# Side-chain changes in a minibinder against delta-endotoxin CytB

The target is delta-endotoxin CytB from Armillaria.

Target sequence: MSFKDKFSANPELAIDQFSKLPESLVPASVKFMKFPGRYVKFDDTTGKKHFDWKEFKAAIDRYPALDLANFLFRSTVISQTDVTVSVMAKKIAAFLDDTLRVGVDLHELETTIEATFTHLKEKKEKGVVDFYPSTEEGTRRSSWECRLWFALPNEYLRNYFSCMVTTIKLEANIEDEESWVLHGSTTNNFSATVDSLKVYVSKDFKGLYI

Starting binder sequence: MDEEKVDYYEQEAKKAKGNIDAQRDVVDQIIHYLTNEEKKVPFKRIIKAFGKDKDPEVQKLIRFLEVVIKML

Computed backbone of the complex, before any changes:
Amino acid sequence: MSFKDKFSANPELAIDQFSKLPESLVPASVKFMKFPGRYVKFDDTTGKKHFDWKEFKAAIDRYPALDLANFLFRSTVISQTDVTVSVMAKKIAAFLDDTLRVGVDLHELETTIEATFTHLKEKKEKGVVDFYPSTEEGTRRSSWECRLWFALPNEYLRNYFSCMVTTIKLEANIEDEESWVLHGSTTNNFSATVDSLKVYVSKDFKGLYI
Amino acid sequence: MDEEKVDYYEQEAKKAKGNIDAQRDVVDQIIHYLTNEEKKVPFKRIIKAFGKDKDPEVQKLIRFLEVVIKML
């Protein structure tokens, strides 16, 4: 794997489109969506990808000027027994909306999260989710790491947009990758580790090298 | 802007002193308020309430808040 390939780990990660961005912000949004992809790390021992939150936050702090301004980071674990996928998606969306003040239609956020969980096979082919088998002592639980990027306009700060970078590690009593066939009504003992960061991104954002 | 909101954010900034995550949250609350209220606010007291902190992260945060205020 070349040096450039490591920095372009997930070129197909797309902006989820809750709201149309003004045309003047679109170029920066495309460049920013590639920036978190550099922190999707390949684990040589498992052959799986994971998002390096520690390095990502440090990169934002070191980024020059106000091109990447003020960020909030929020983290929680939501664990529910005998809960549907739909209910889990609603609880995750409520957490994000409440703690990051994202200003998006809550129903649209719920729908996007649920769609991620109900399309894991397709999303894996696009490189935005990865399966993690059980590593423990007869629990027969496994998990998926889901990586979601959202771009949100800000009407007050016309030269900025907000970007929400989110990882959700969804765990369930499902042992095999092929058995993760989820619908909104699918019931399981779900646990979601949610890590999310909202950052203000300037229209002048050029990426690491510009 | 209501003096009550200026007083509120000034107090929140004072409470957040020494804690960059709390300070970032105060700034985000201010942006959220301005986005929803369409009001121009002289936030000089709030900027002063963050204190004389030489931490580069706090200085960057203060500069950003000044930009936000100018975009009224």

All structures and outcomes described here are computed predictions, with no binding measured.

## Design 1

The binder takes phenylalanine in place of Asp28 (helix 2) and isoleucine in place of Lys60 (helix 4). Asp28 forms salt bridges with target Arg101 and Lys198 and a hydrogen bond to Tyr200, while Lys60 bonds to the target backbone at Tyr63, Ala65 and Leu68. The pair is predicted to weaken binding greatly and is dropped. No reliable pose emerges, probably because hydrophobic side chains cannot make these polar contacts.

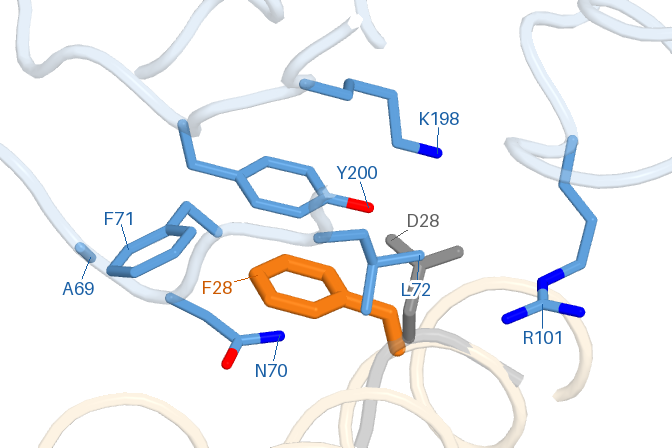
Phenylalanine (orange) in place of Asp28 (gray), overlaid on the baseline pose, with target residues including Arg101, Lys198 and Tyr200 in blue. In every panel, a dashed line is a polar contact in that particular model; only those that persist from model to model count as bonds in the text.

## Design 2

This design has glutamine in place of Arg24 (helix 2), which pairs with target Asp61, and tryptophan in place of Val68 (helix 4), which rests against target Tyr156 and Leu157. Predicted binding is far weaker, so the baseline stands. The binder cannot be placed with confidence; the indole's bulk or the lost charge could be responsible.

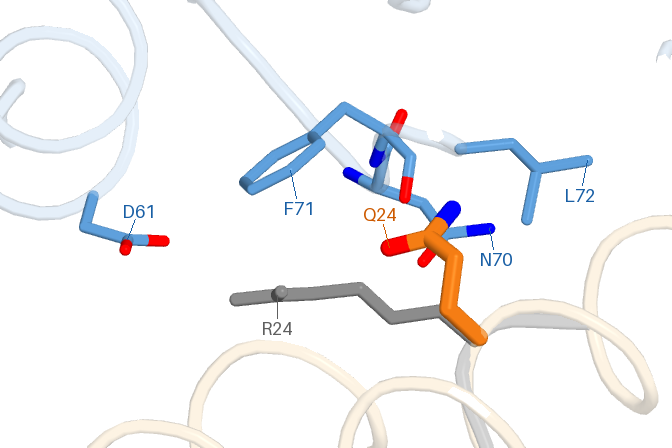
Glutamine in place of Arg24, overlaid on the baseline pose near target Asp61, Asn70 and Phe71.

## Design 3

Lysine in place of Arg24 accompanies isoleucine in place of Leu61 (helix 4), which touches target Asn70. Predicted binding is essentially unchanged, and neither is kept. Lys24 preserves the salt bridge to target Asp61, while Ile61 only grazes Asn70, suggesting some tolerance for conservative changes here.

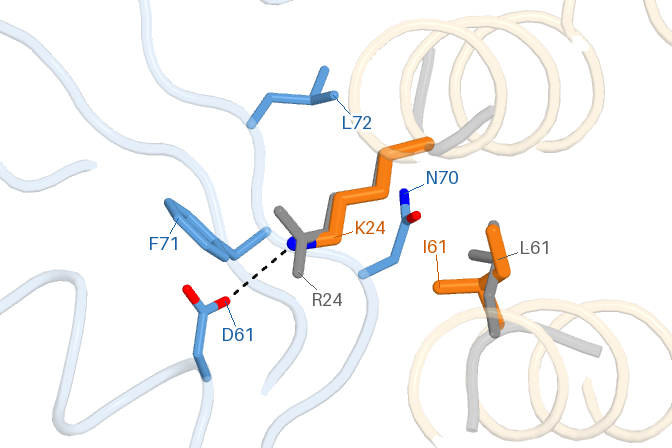
Lysine in place of Arg24 and isoleucine in place of Leu61, with target Asp61, Asn70 and Phe71.

## Design 4

Helix 2 receives isoleucine in place of the salt-bridging Asp28 and lysine in place of Gln29, which scarcely reaches target Arg101. These changes are predicted to weaken binding sharply and are discarded. No dependable pose results, plausibly because an acid is lost and a positive charge added beside a basic target patch.

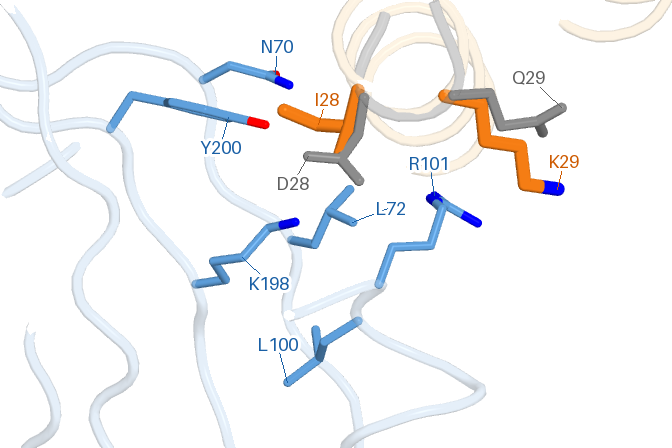
Isoleucine in place of Asp28 and lysine in place of Gln29, overlaid on the baseline pose near target Arg101 and Lys198.

## Design 5

The changes are valine in place of Asp25 (helix 2), which bridges target Arg74 and Arg101, and tyrosine in place of Arg63 (helix 4), which lies against target Leu66. Modelled binding weakens, leaving the baseline as it is. Tyr63 still meets Leu66, whereas Val25 loses its salt bridges, the likelier cause.

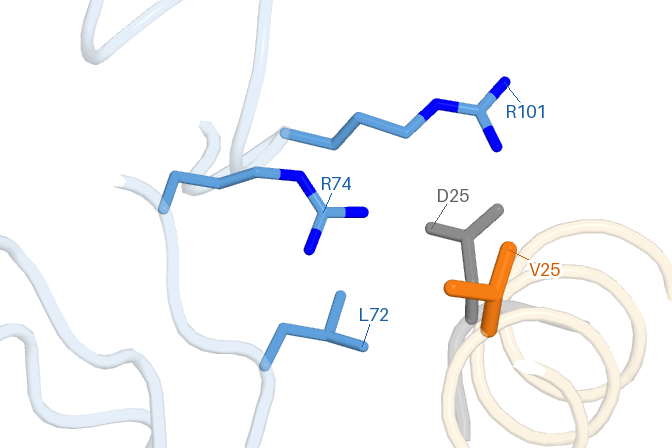
Valine in place of Asp25, with target Leu72, Arg74 and Arg101.

## Design 6

The only change is leucine in place of Asp28, the partner of target Arg101, Lys198 and Tyr200. It is predicted to weaken binding greatly and is rejected. Again the pose is uncertain. Leucine resembles aspartate in shape, so the missing carboxylate probably explains this result, and could also account for those with phenylalanine and isoleucine.

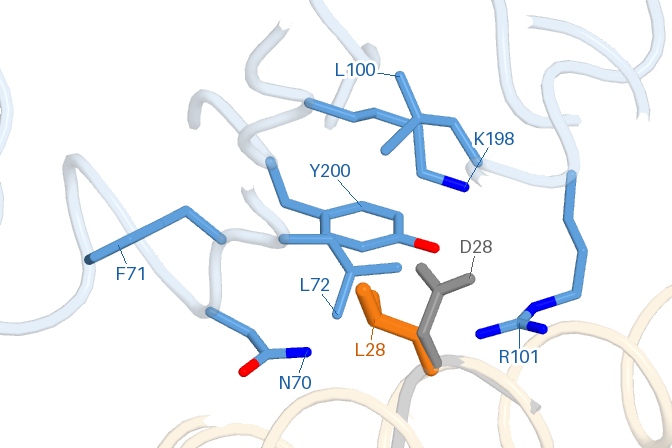
Leucine in place of Asp28, overlaid on the baseline pose near target Arg101, Lys198 and Tyr200.

## Design 7

Here the binder has leucine in place of Gln29, at the fringe of target Arg101. The change is predicted to strengthen binding, and this design becomes the baseline. Leu29 lies more fully against Arg101, perhaps covering the aliphatic part of its side chain.

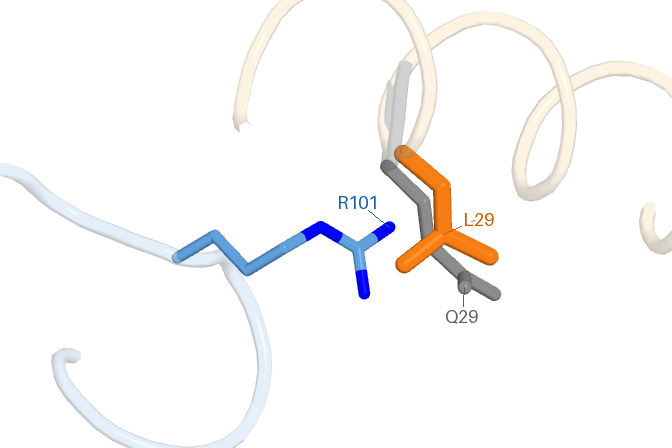
Leucine in place of Gln29, with target Arg101.

## Design 8

Helix 4 takes arginine in place of Glu57, which sits close to target Asp61, and glutamine in place of Met71, which contacts target Leu157, Asn159 and Tyr160. Predicted binding strengthens, and both changes carry forward. Arg57 forms a salt bridge with Asp61, while Gln71 retains only Leu157; binder Arg63 also gains a bond to the backbone of target Pro64. Turning repulsion into attraction is the likely benefit, although neither change is tested alone.

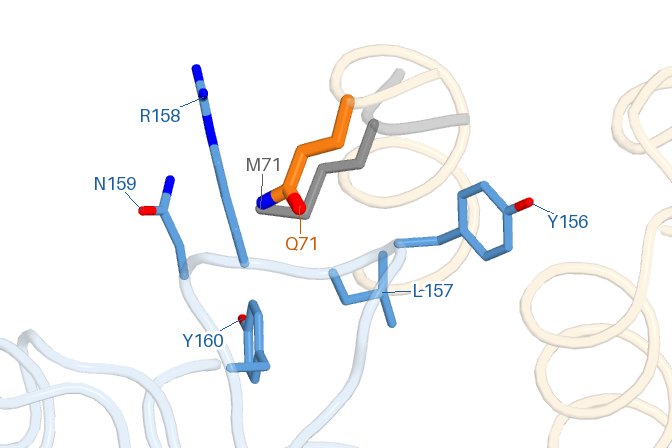
Glutamine in place of Met71, with target Leu157, Asn159 and Tyr160.

## Design 9

Glutamine returns in place of Leu29, which contacts target Arg101, alongside aspartate in place of Asn36 (helix 3), which brushes target Tyr156. Together they are predicted to strengthen binding and form the next baseline. Gln29 hardly reaches Arg101 and Asp36 has no lasting target contact, but binder Ile31 and His32 now meet Tyr156, and binder Tyr33 meets Arg101. The changed residues' own contacts do not explain the gain.

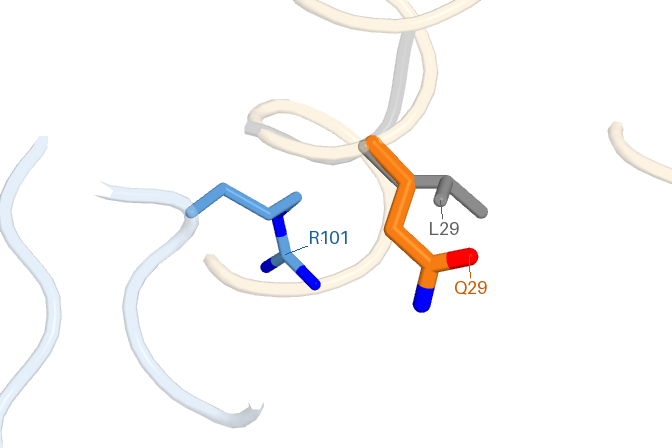
Glutamine in place of Leu29, with target Arg101.

## Design 10

This design carries leucine in place of His32 (helix 2), which touches target Arg101 and Tyr156, and glutamine in place of Phe64 (helix 4), which nestles among target Ala69, Asn70, Leu157 and Tyr160. Binding is predicted to weaken severely, and both are dropped. Leu32 loses Tyr156. Gln64 bonds to the target backbone at Leu68 and Asn70 but gives up Leu157 and Tyr160, suggesting that new hydrogen bonds do not repay the lost ring contacts.

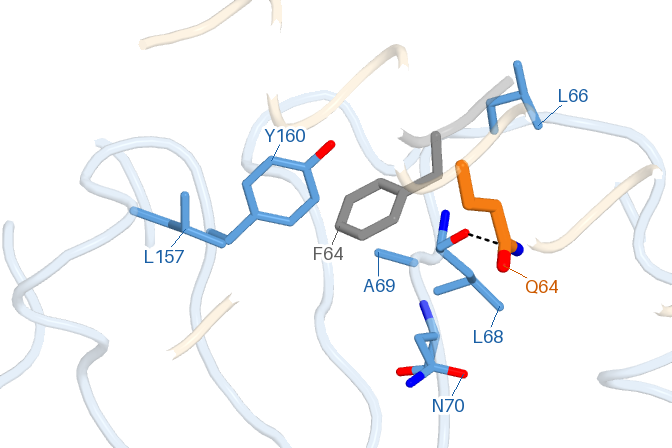
Glutamine in place of Phe64, with target Leu68, Asn70, Leu157 and Tyr160.

## Design 11

Isoleucine in place of His32, the neighbor of target Arg101 and Tyr156, is tested alone. Predicted binding weakens, so histidine stays. Ile32 keeps Arg101, but both it and binder Ile31 lose Tyr156. A flat ring may reach this tyrosine better than a branched aliphatic chain does.

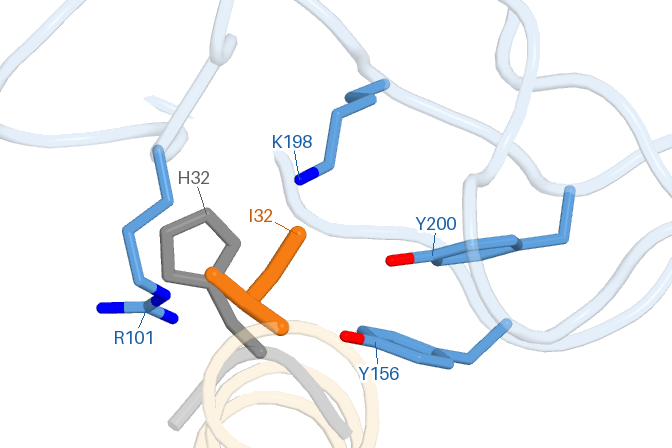
Isoleucine in place of His32, with target Arg101 and Tyr156.

## Design 12

Methionine appears in place of both Arg24, which pairs with target Asp61, and Arg63, which bonds to the backbone of target Pro64. Predicted binding hardly moves, and the baseline is retained. Those polar links vanish, yet Met24 still lies against target Asn70 and Phe71, and Met63 against target Leu66. Packing may matter more than charge at these positions.

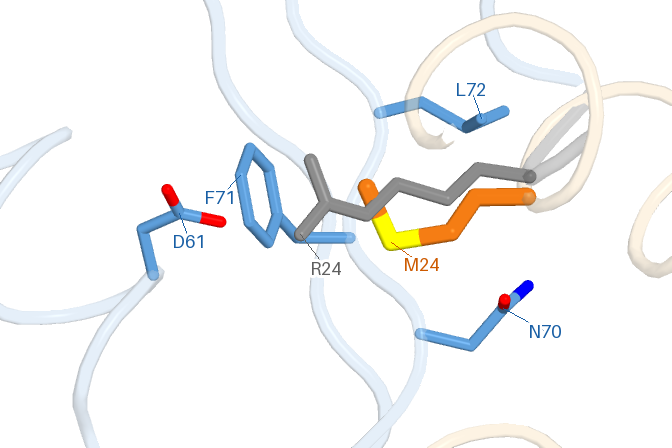
Methionine in place of Arg24, with target Asp61, Asn70 and Phe71.

## Design 13

Helix 3 takes alanine in place of Pro42, which makes no persistent contact with the target. The change has little predicted effect on binding and is not adopted. Ala42 likewise stays off the interface, the probable reason, although binder Lys60 loses some backbone bonds in this model.

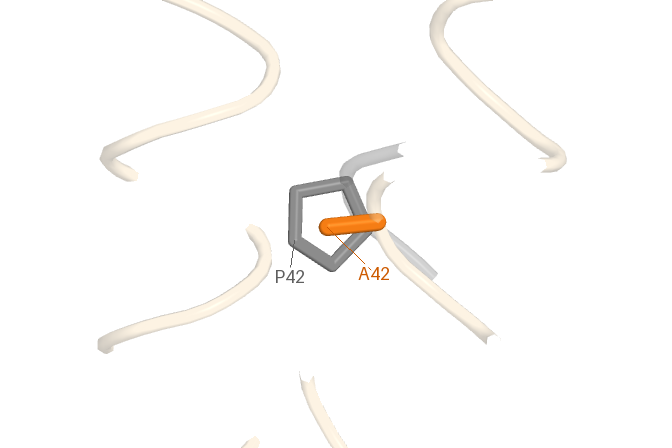
Alanine in place of Pro42, with no target residue near enough to draw.

## Design 14

Phenylalanine in place of His32, beside target Arg101 and Tyr156, joins arginine in place of Lys60, which bonds to the target loop spanning Tyr63 to Leu68. Computed binding stays about level, and the baseline holds. Phe32 keeps the histidine's partners and adds target Gly103, while Arg60 preserves the backbone bonds. Each apparently retains the useful feature: a ring at 32 and a hydrogen-bond donor at 60.

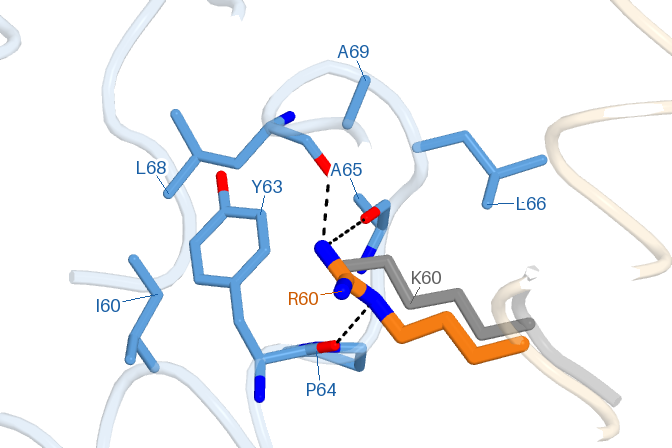
Arginine in place of Lys60, with target Tyr63, Ala65 and Leu68.

## Design 15

The binder has valine in place of Arg57, which pairs with target Asp61, and leucine in place of Gln71, which now only skims target Asn159. The combination is predicted to weaken binding and is set aside. Leu71 contacts target Leu157, and Val57 touches Asp61 without a salt bridge. That missing bridge is the likely cost, consistent with design 8.

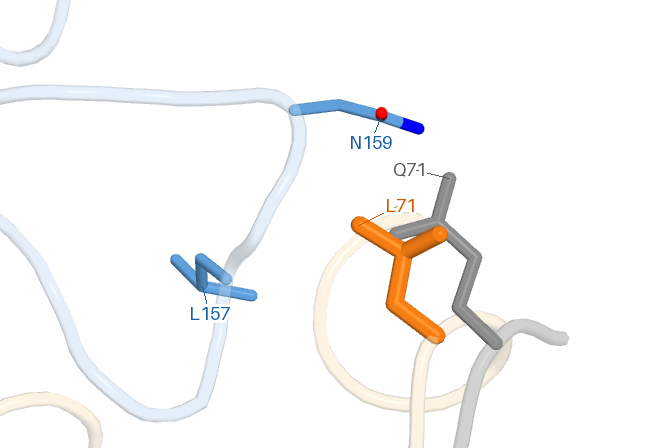
Leucine in place of Gln71, with target Leu157 and Asn159.

## Design 16

Glutamine in place of Arg24, a partner of target Asp61, comes with threonine in place of Tyr33 (helix 2), which leans on target Arg101. Binding is predicted to remain similar, and neither change is kept. Gln24 loses the salt bridge but holds target Asn70 and Phe71, while Thr33 leaves the interface. This tolerance points toward Trp68 as the problem in design 2, although that design lacks Arg57, which may compensate here.

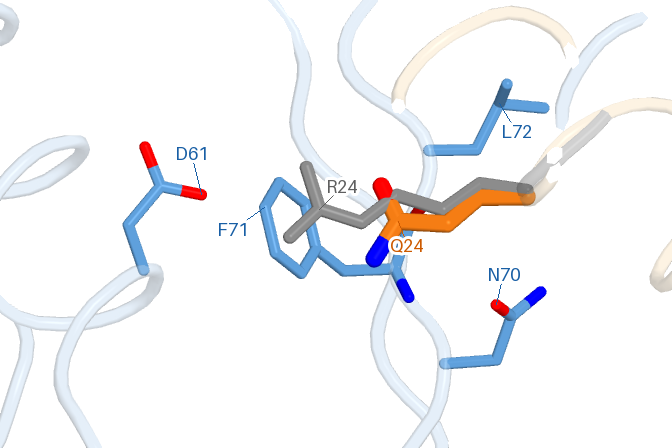
Glutamine in place of Arg24, with target Asp61, Asn70 and Phe71.

## Final design and target preferences

Design 9 is the best overall and is predicted to bind far more strongly than the start. It carries aspartate in place of Asn36, arginine in place of Glu57 and glutamine in place of Met71.

Final sequence: MDEEKVDYYEQEAKKAKGNIDAQRDVVDQIIHYLTDEEKKVPFKRIIKAFGKDKDPRVQKLIRFLEVVIKQL

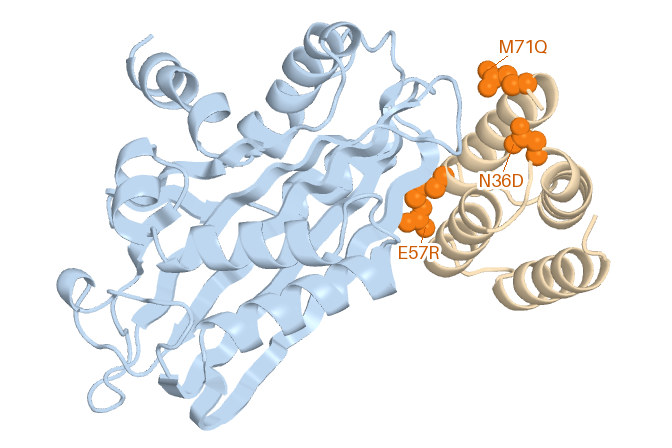
The final complex, with the target pale blue, the binder pale orange and side chains that differ from the start as orange spheres.

The predictions favor matching the target's local charges. The clearest requirement is binder Asp28, facing target Arg101, Lys198 and Tyr200. Paired changes also support an acid at binder position 25, facing target Arg74 and Arg101, a positive residue at 57, facing target Asp61, and lysine or arginine at 60 to bond with the target's loop backbone.

For packing, they favor histidine or phenylalanine at binder position 32, against target Tyr156, and probably phenylalanine at 64 and a compact residue at 68, both against target Leu157. Binder positions 24, 33, 42 and 63 appear more permissive.

The changes to avoid are hydrophobic replacements for the binder's Asp28 and branched aliphatic residues at 32. Less certainly, the predictions also disfavor losing the acid at 25, an acid or valine at 57, a polar replacement for Phe64 and a bulky ring at 68.